# Fitting an antibody to a charged helix and its flanking loops

The target, a cytotoxic translational repressor of a toxin-antitoxin stability system from the Terrabacteria group, posed a problem of mixed chemistry. Its site combined a helix bearing acidic, basic and nonpolar side chains with glycine-containing loops. Covering such a surface means compensating polar groups for the water they lose.

Target sequence: MTDRDPEPGSYRPFVAARAPGGRPANKPTYRVLVHRQYLDTWNELVDRVGITSAQQFWEHVATTPGKPPGVGSSTLLRGKHHGPKWPGYSRTIHYEISGAGRIDYQYCNDTKEGERGDAHPVVKILTIDLGSH

Starting antibody Fv: VH: DVQLQESGPSLVKPSQTLSLTCSVTGDTQKHSLMSWIRKFPGNRLEYMGYVNYLGITSYNPSLKSRISITRDTSKNQYYLDLNSVTTEDTATYYCANFTRGYWGQGTLVTVSA VL: DIVLTQSPATLSVTPGNSVSLSCRASQSVNKFLHWYQQKSHESPRLLIKYASKLESGIPSRFSGSGSGTDFTLSINSVETEDFGMYFCQQSLKGPKTFGGGTKLEIK

Predicted complex (target, then binder):
Amino acid sequence: MTDRDPEPGSYRPFVAARAPGGRPANKPTYRVLVHRQYLDTWNELVDRVGITSAQQFWEHVATTPGKPPGVGSSTLLRGKHHGPKWPGYSRTIHYEISGAGRIDYQYCNDTKEGERGDAHPVVKILTIDLGSH
Amino acid sequence: DVQLQESGPSLVKPSQTLSLTCSVTGDTQKHSLMSWIRKFPGNRLEYMGYVNYLGITSYNPSLKSRISITRDTSKNQYYLDLNSVTTEDTATYYCANFTRGYWGQGTLVTVSA
Amino acid sequence: DIVLTQSPATLSVTPGNSVSLSCRASQSVNKFLHWYQQKSHESPRLLIKYASKLESGIPSRFSGSGSGTDFTLSINSVETEDFGMYFCQQSLKGPKTFGGGTKLEIK
């Protein structure tokens, strides 16, 4: 099955990323989205990196995606290919989720994408790489 | 050590539902993802789908109208249902923790009138 | 679906010699390519994940390389226990797909 044409006001090709461990302890500030291509990898995340690492990543991006993480490390990526992909978005941020795992994301504090139309904060997970380099 | 074992009927009639169980022993991990894979005569492998610990599923689009994968965490068991089978569904069926590389022994299911 | 084409279909080798098995993807899978071994009457066994990462417990004579569309599994100094089927598998785009396999047999 191929993708259908995007609906107006959608996040396509991004879809909601469900919090690891189910219900988060705190309400998230940011809506967390993952590129459809990596949805299966997201659904496998806990099995690959463990629940603690997955929850640490999710809590970070759901609340303070633009700040240094409390646990682990992140790096703002430089270079022309890591600039904002959409209006109002950050550059690509590279998060190390385990010794060998990496998640790249961008965030926006005030996107009007999606069905609601009001400005709201969002994180877009661009890539998930759990076992190379 | 983790062990996975498939169980269910070895013969199913066309148009019926193929139902298999995967039983897991020796695994203390609470957050497992379980996949189903089948191997056709002639050595072709097909990934059928998975269910994760939250109950989230993903299915091969070629099977999406016919397949259901579920789990029972209290029994540490996982289930495959494949509806409306035909002789083309004859295969060896495996459950696997695909991301961690653990596989069951496989069970041959023959679909024949 | 991403098609994975493995070559050769059969590879005959004398124990002690080295071999390379090829897997080509119909479109880029980056490094999301994994290698499995399956011996007769056994379940598949993961050898290499993410193109080049050796799975724990797998002998170091196995190695993997490649990215994008072209991938290689190498076996240095083949041992008699290595004979069987080898499959590549991609996990970048759904549905996950397998190659048709390479049979490694004794010459």

All structures and binding outcomes here were computed, not measured. H: and L: mark the antibody's heavy and light chains, unprefixed residues are the target's, and numbering is sequential along each chain. Each round changed the parent sequence, the best design so far.

## Round 1

Before H:Y50→L/H:S58→T/L:Y50→H, H:Y50 hydrogen-bonded to D40 and N43, H:S58 to D40, and L:Y50 to R48. The prediction flagged the variant as probably far looser than the parent sequence. It could not be placed reliably, so lost hydrogen bonds were only a possible cause.

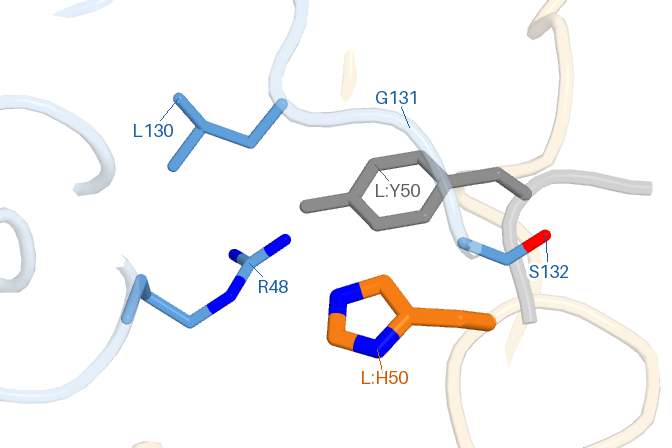
L:Y50→H near R48 and L130–S132, with the old side chain gray, the new orange and target residues blue. Throughout, dashed lines are the polar contacts of just the one model drawn; only those that persist from model to model count as bonds in the text.

## Round 2

H:L33→V/L:N30→D changed a leucine against E44 and D47 and an asparagine without a steady partner. Given these changes, binding was expected to be essentially unaltered, and the parent sequence stayed. Valine kept the packing and the backbone hydrogen bond to D47, suggesting that a shorter side chain sufficed.

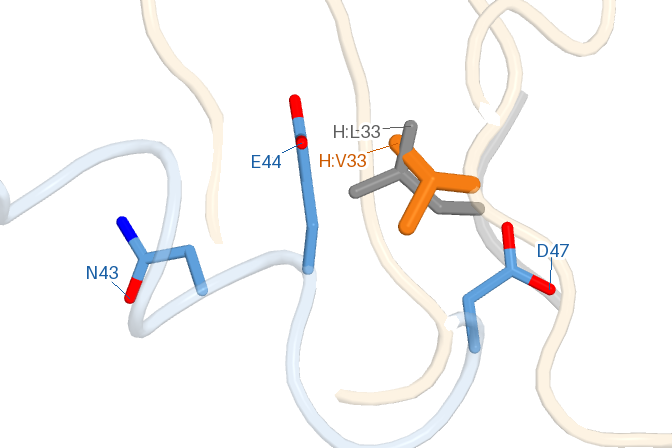
H:L33→V beside N43, E44 and D47.

## Round 3

H:T99→V/L:Y50→A/L:K93→F replaced hydrogen-bond partners of D47 and R48, respectively, and a lysine against Q37. The variant was predicted to be affinity-enhancing and became the parent sequence.

H:V99 lay against D47 and R48, L:F93 met Q37, and L:A50 only grazed G131. L:K31 gained a salt bridge to D129, and L:K49 bonded to the S132 backbone. Nonpolar packing or these new bonds may have helped, but no change was isolated.

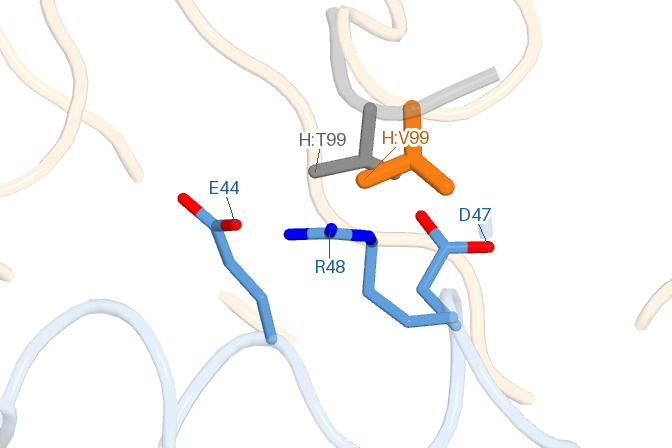
H:T99→V beside E44, D47 and R48.

## Round 4

Before H:S58→E/H:N97→D/H:V99→A, serine bonded to D40, asparagine brushed D47, and valine contacted D47 and R48. The modelled interface was plausibly far less stable, with no dependable pose. The added carboxylates may have been repelled by the acidic helix.

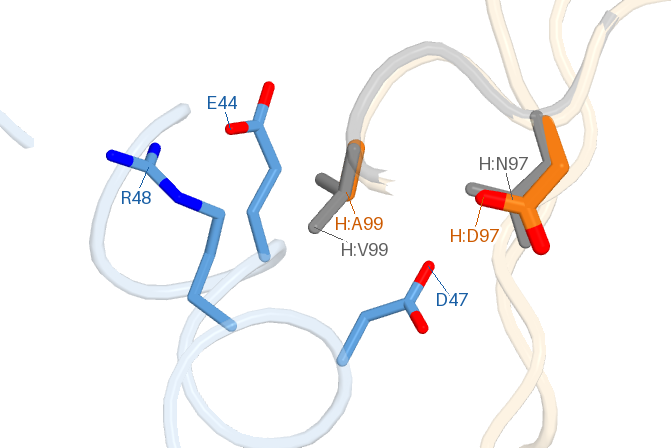
H:V99→A/H:N97→D, laid onto the earlier design's pose, near E44, D47 and R48.

## Round 5

H:H31→S/H:N52→R/H:R100→K/L:F93→Q changed histidine against V46 and I51, asparagine bonded to the N43 backbone, arginine grazing D47, and phenylalanine against Q37. The prediction made this a loser for binding by a wide margin. No trustworthy arrangement emerged to explain why.

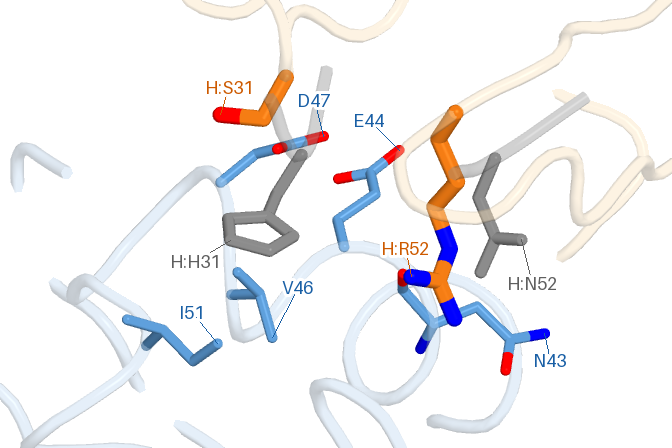
H:N52→R/H:H31→S near N43, V46 and I51.

## Round 6

Before H:L54→K/L:K49→Y/L:G94→A, leucine touched R18, lysine bonded to the S132 backbone, and glycine skimmed D40. The upshot was much worse predicted binding. H:K54 bonded to the A19 and G21 backbones, L:Y49 met S132 and H133, and L:A94 still skimmed D40. Placing positive charge near R18 may have been costly.

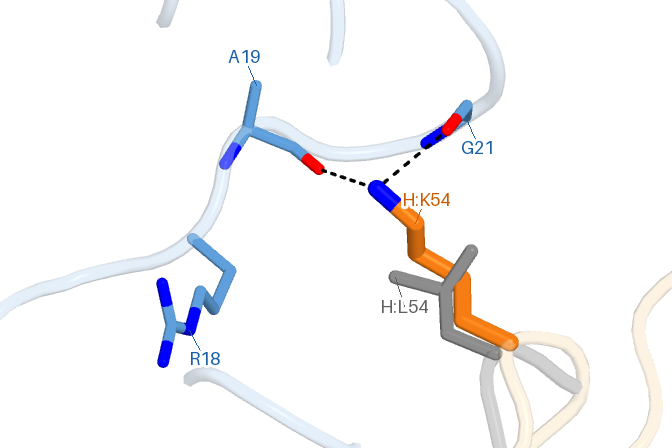
H:L54→K beside R18, A19 and G21.

## Round 7

H:I56→F/L:L92→I changed isoleucine against R18 and leucine against Q37 and Y38. The model flagged the pair as probably looser. H:F56 reached both R18 and N43, but L:I92 lacked steady contact and the salt bridge from L:K31 to D129 disappeared. Those losses perhaps outweighed the ring's extra reach.

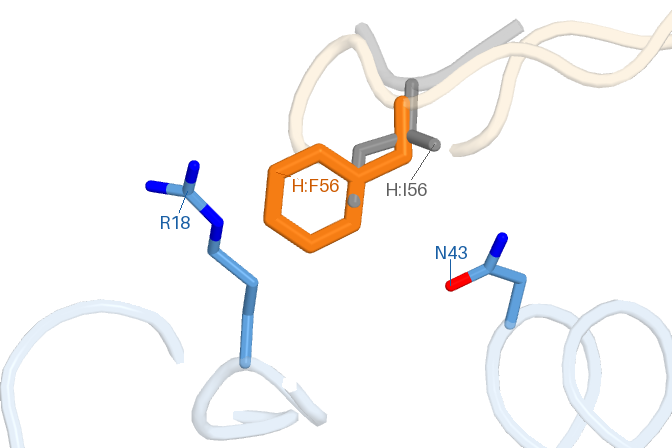
H:I56→F beside R18 and N43.

## Round 8

H:L33→H/H:Y50→L replaced leucine against E44 and tyrosine bonded to D40 and N43. Given this pair, the model expected greatly diminished binding. H:H33 added a hydrogen bond to D47, while H:L50 merely rested against D40 and E44. Covering carboxylates without tyrosine's hydroxyl likely carried a penalty, even though H:Y47 now bonded to D40.

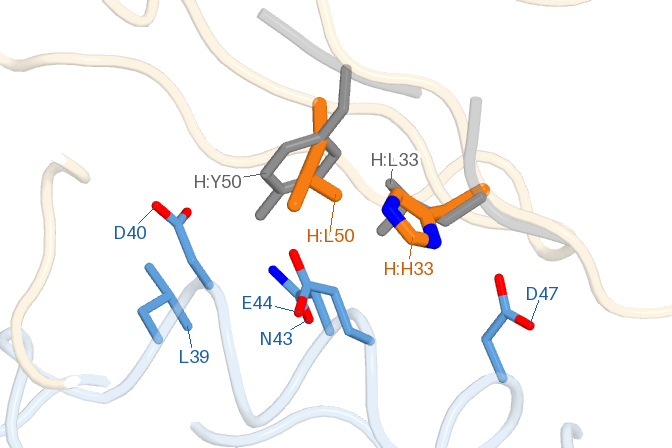
H:Y50→L/H:L33→H near D40, N43, E44 and D47.

## Round 9

Before H:H31→T/H:N52→S, histidine spanned V46 and I51, and asparagine bonded to the N43 backbone. The computed verdict was affinity-lowering. H:T31 touched only V46 and H:S52 had no lasting partner, suggesting that the replacements were too short.

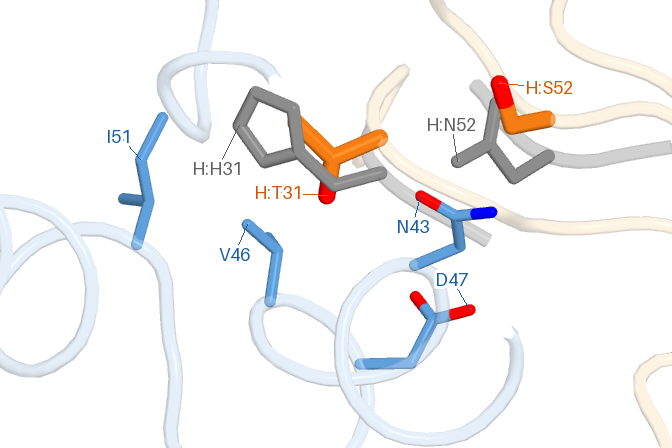
H:H31→T/H:N52→S near N43, V46 and I51.

## Round 10

H:Y53→F/L:A50→Y changed a tyrosine that touched V46 and bonded to the G21 backbone, and an alanine grazing G131. The modelled interface was plausibly more stable, and the variant became the parent sequence.

H:F53 lay against G21 and V46 without the hydroxyl. The restored L:Y50 bonded to R48 and covered G131 and S132, while L:K53 bonded to the G131 backbone and L:K49 released S132. Either ring could have supplied the gain.

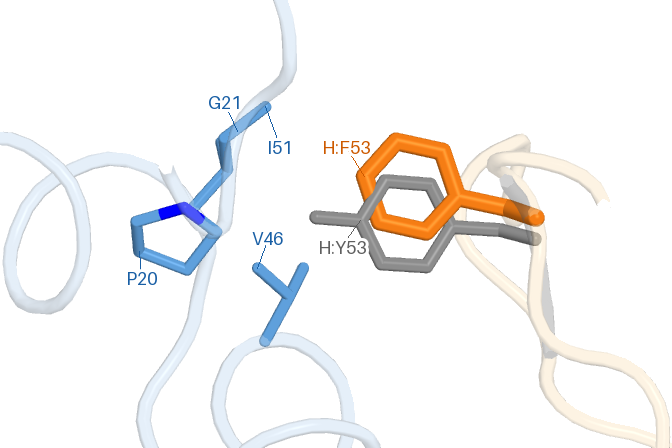
H:Y53→F among P20, G21, V46 and I51.

## Round 11

Before H:T28→S/H:L33→V/H:S58→R/L:G94→S, threonine had no steady partner, leucine contacted E44 and D47, serine bonded to D40, and glycine brushed M1 and D40. The prediction made this a winner for binding, and all four changes entered the parent sequence.

H:R58 formed a salt bridge with D40 and leaned on L39, H:V33 held E44 and D47, and H:R100 gained a bond to the D47 backbone. The new serines made little or no contact. Charge pairing was a plausible, though not isolated, explanation.

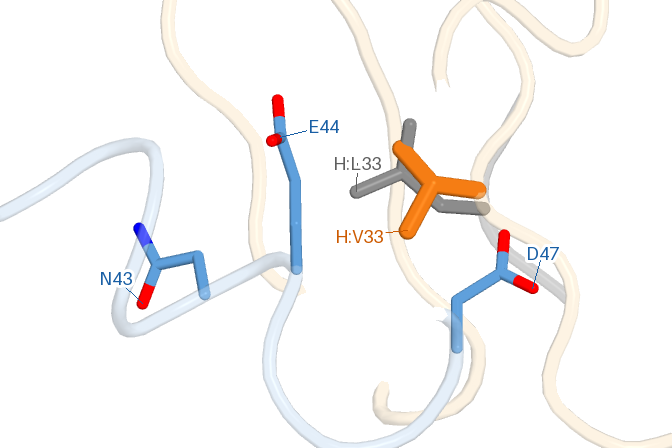
H:L33→V beside N43, E44 and D47.

## Round 12

H:I56→E/L:F93→Q replaced nonpolar side chains against R18 and Q37, respectively. In short, the variant was predicted to bind worse. H:E56 formed a salt bridge with R18, but L:Q93 lost hold of Q37. The ion pair perhaps failed to repay desolvation and lost packing.

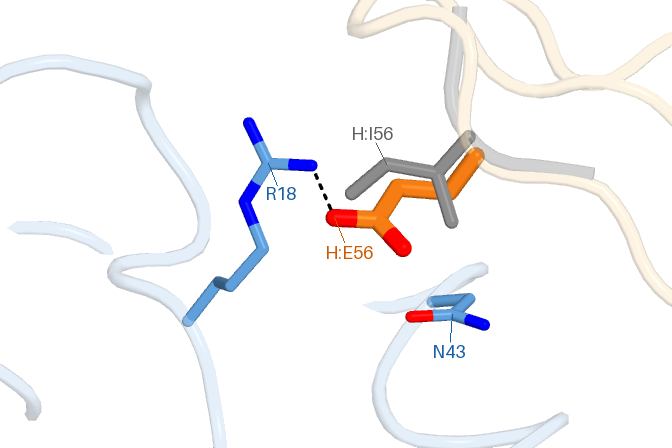
H:I56→E beside R18 and N43.

## Round 13

H:H31→Y/H:Y50→T/H:F53→Y/L:Y50→R changed rings contacting, in order, V46 and I51, D40 and N43, G21 and V46, and R48 and G131. The prediction flagged it as probably looser.

H:Y31 kept its neighbours, H:Y53 bonded to the P20 backbone, and L:R50 paired with D129. H:T50 made no steady contact, again pointing to the missing heavy-chain tyrosine as a likely cost.

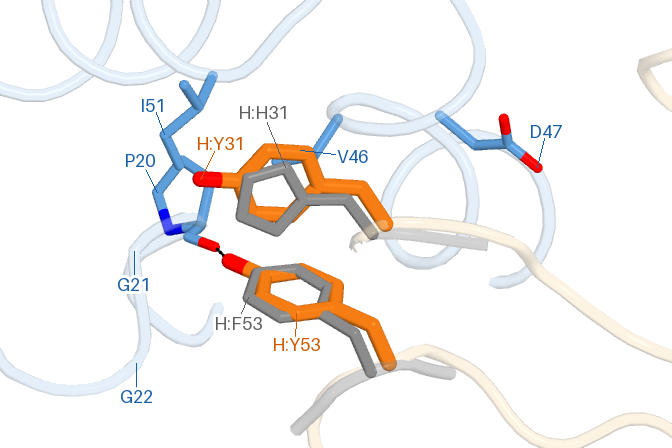
H:F53→Y/H:H31→Y near P20, G21, V46 and I51.

## Round 14

Before H:H31→I/H:I56→L/L:Y50→F/L:L92→Y, histidine touched V46 and I51, isoleucine met R18, tyrosine bonded to R48, and leucine covered Q37 and Y38. Given these changes, binding was expected to diminish.

H:L56 retained R18 and L:Y92 bonded through its backbone to Q37, but H:I31 only brushed D47 and L:F50 could not hydrogen-bond to R48. H:R100 also lost its bonds to D47, so the cost may have been spread out.

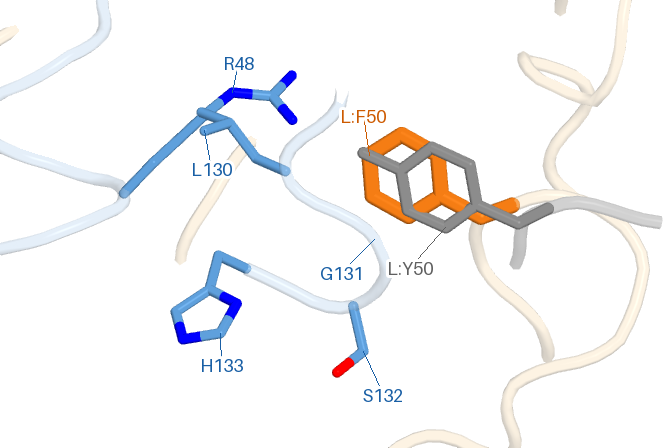
L:Y50→F near R48 and L130–H133.

## Round 15

H:H31→S/H:L54→A/L:F93→I changed histidine against V46 and I51, leucine against G22, and phenylalanine against Q37. The variant was predicted to be strongly affinity-lowering. All three smaller replacements made faint contact at most, suggesting that too much packing surface had gone.

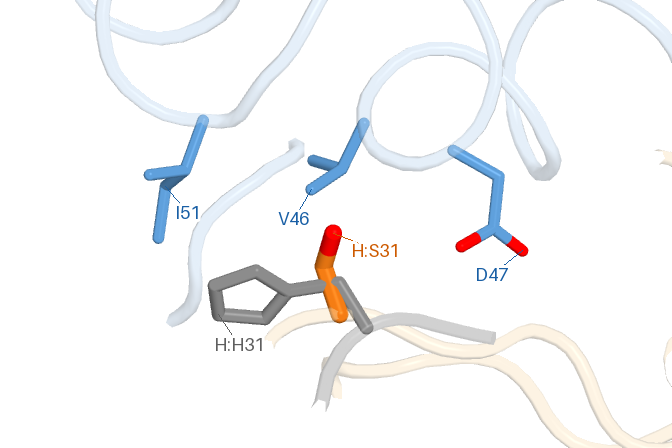
H:H31→S beside V46, D47 and I51.

## Round 16

Before H:N97→Q/L:Y50→Q/L:F93→Y, asparagine grazed D47, tyrosine contacted R48 and G131, and phenylalanine touched Q37. The modelled interface was plausibly as stable as before, and the parent sequence stayed. H:Q97 had no steady partner and L:Y93 retained Q37. L:Q50 bonded to the G131 backbone, perhaps offsetting the lost bond to R48.

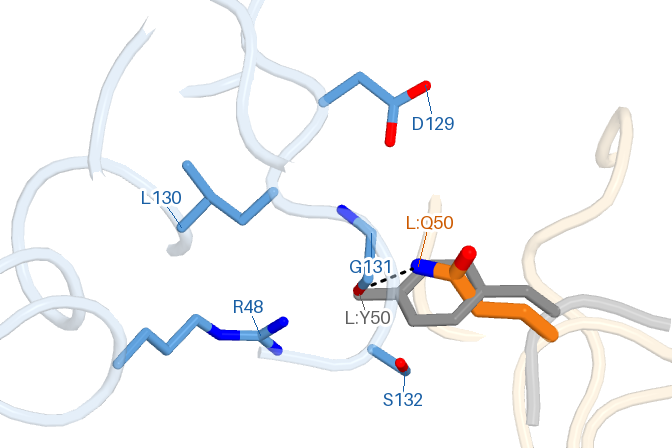
L:Y50→Q near R48 and D129–S132.

## What this target wants from a binder

The best design came from round 11 and was predicted to bind far better than the start. It carried H:T28→S/H:L33→V/H:Y53→F/H:S58→R/H:T99→V/L:K93→F/L:G94→S.

Final sequence: VH: DVQLQESGPSLVKPSQTLSLTCSVTGDSQKHSVMSWIRKFPGNRLEYMGYVNFLGITRYNPSLKSRISITRDTSKNQYYLDLNSVTTEDTATYYCANFVRGYWGQGTLVTVSA VL: DIVLTQSPATLSVTPGNSVSLSCRASQSVNKFLHWYQQKSHESPRLLIKYASKLESGIPSRFSGSGSGTDFTLSINSVETEDFGMYFCQQSLFSPKTFGGGTKLEIK

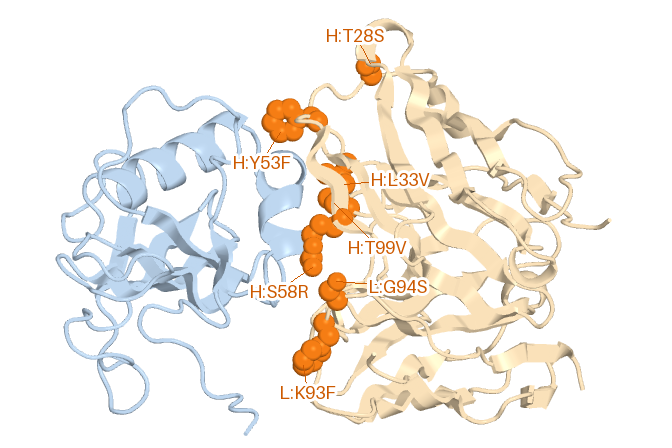
The final complex, with the target pale blue, the binder pale orange and side chains differing from the start as orange spheres.

Along the helix, the predictions favored hydrogen-bond donors and positive charges: H:Y50 at D40 and N43, H:N52 at the N43 backbone, H:R58 at D40, L:K96 at E44, and H:R100 at D47.

Around these, they favored rings and nonpolar packing: H:H31 over V46 and I51, H:V33 and H:V99 against the helix, and H:F53, H:L54 and H:I56 along the R18–G22 loop. L:L92 and an aromatic residue at L:93 suited Q37, while L:50 tolerated more variety.

They argued against acids facing the helix, charges at H:54 or H:56, and replacing H:H31, H:Y50 or H:N52. Because every round combined changes, these preferences remained inferences.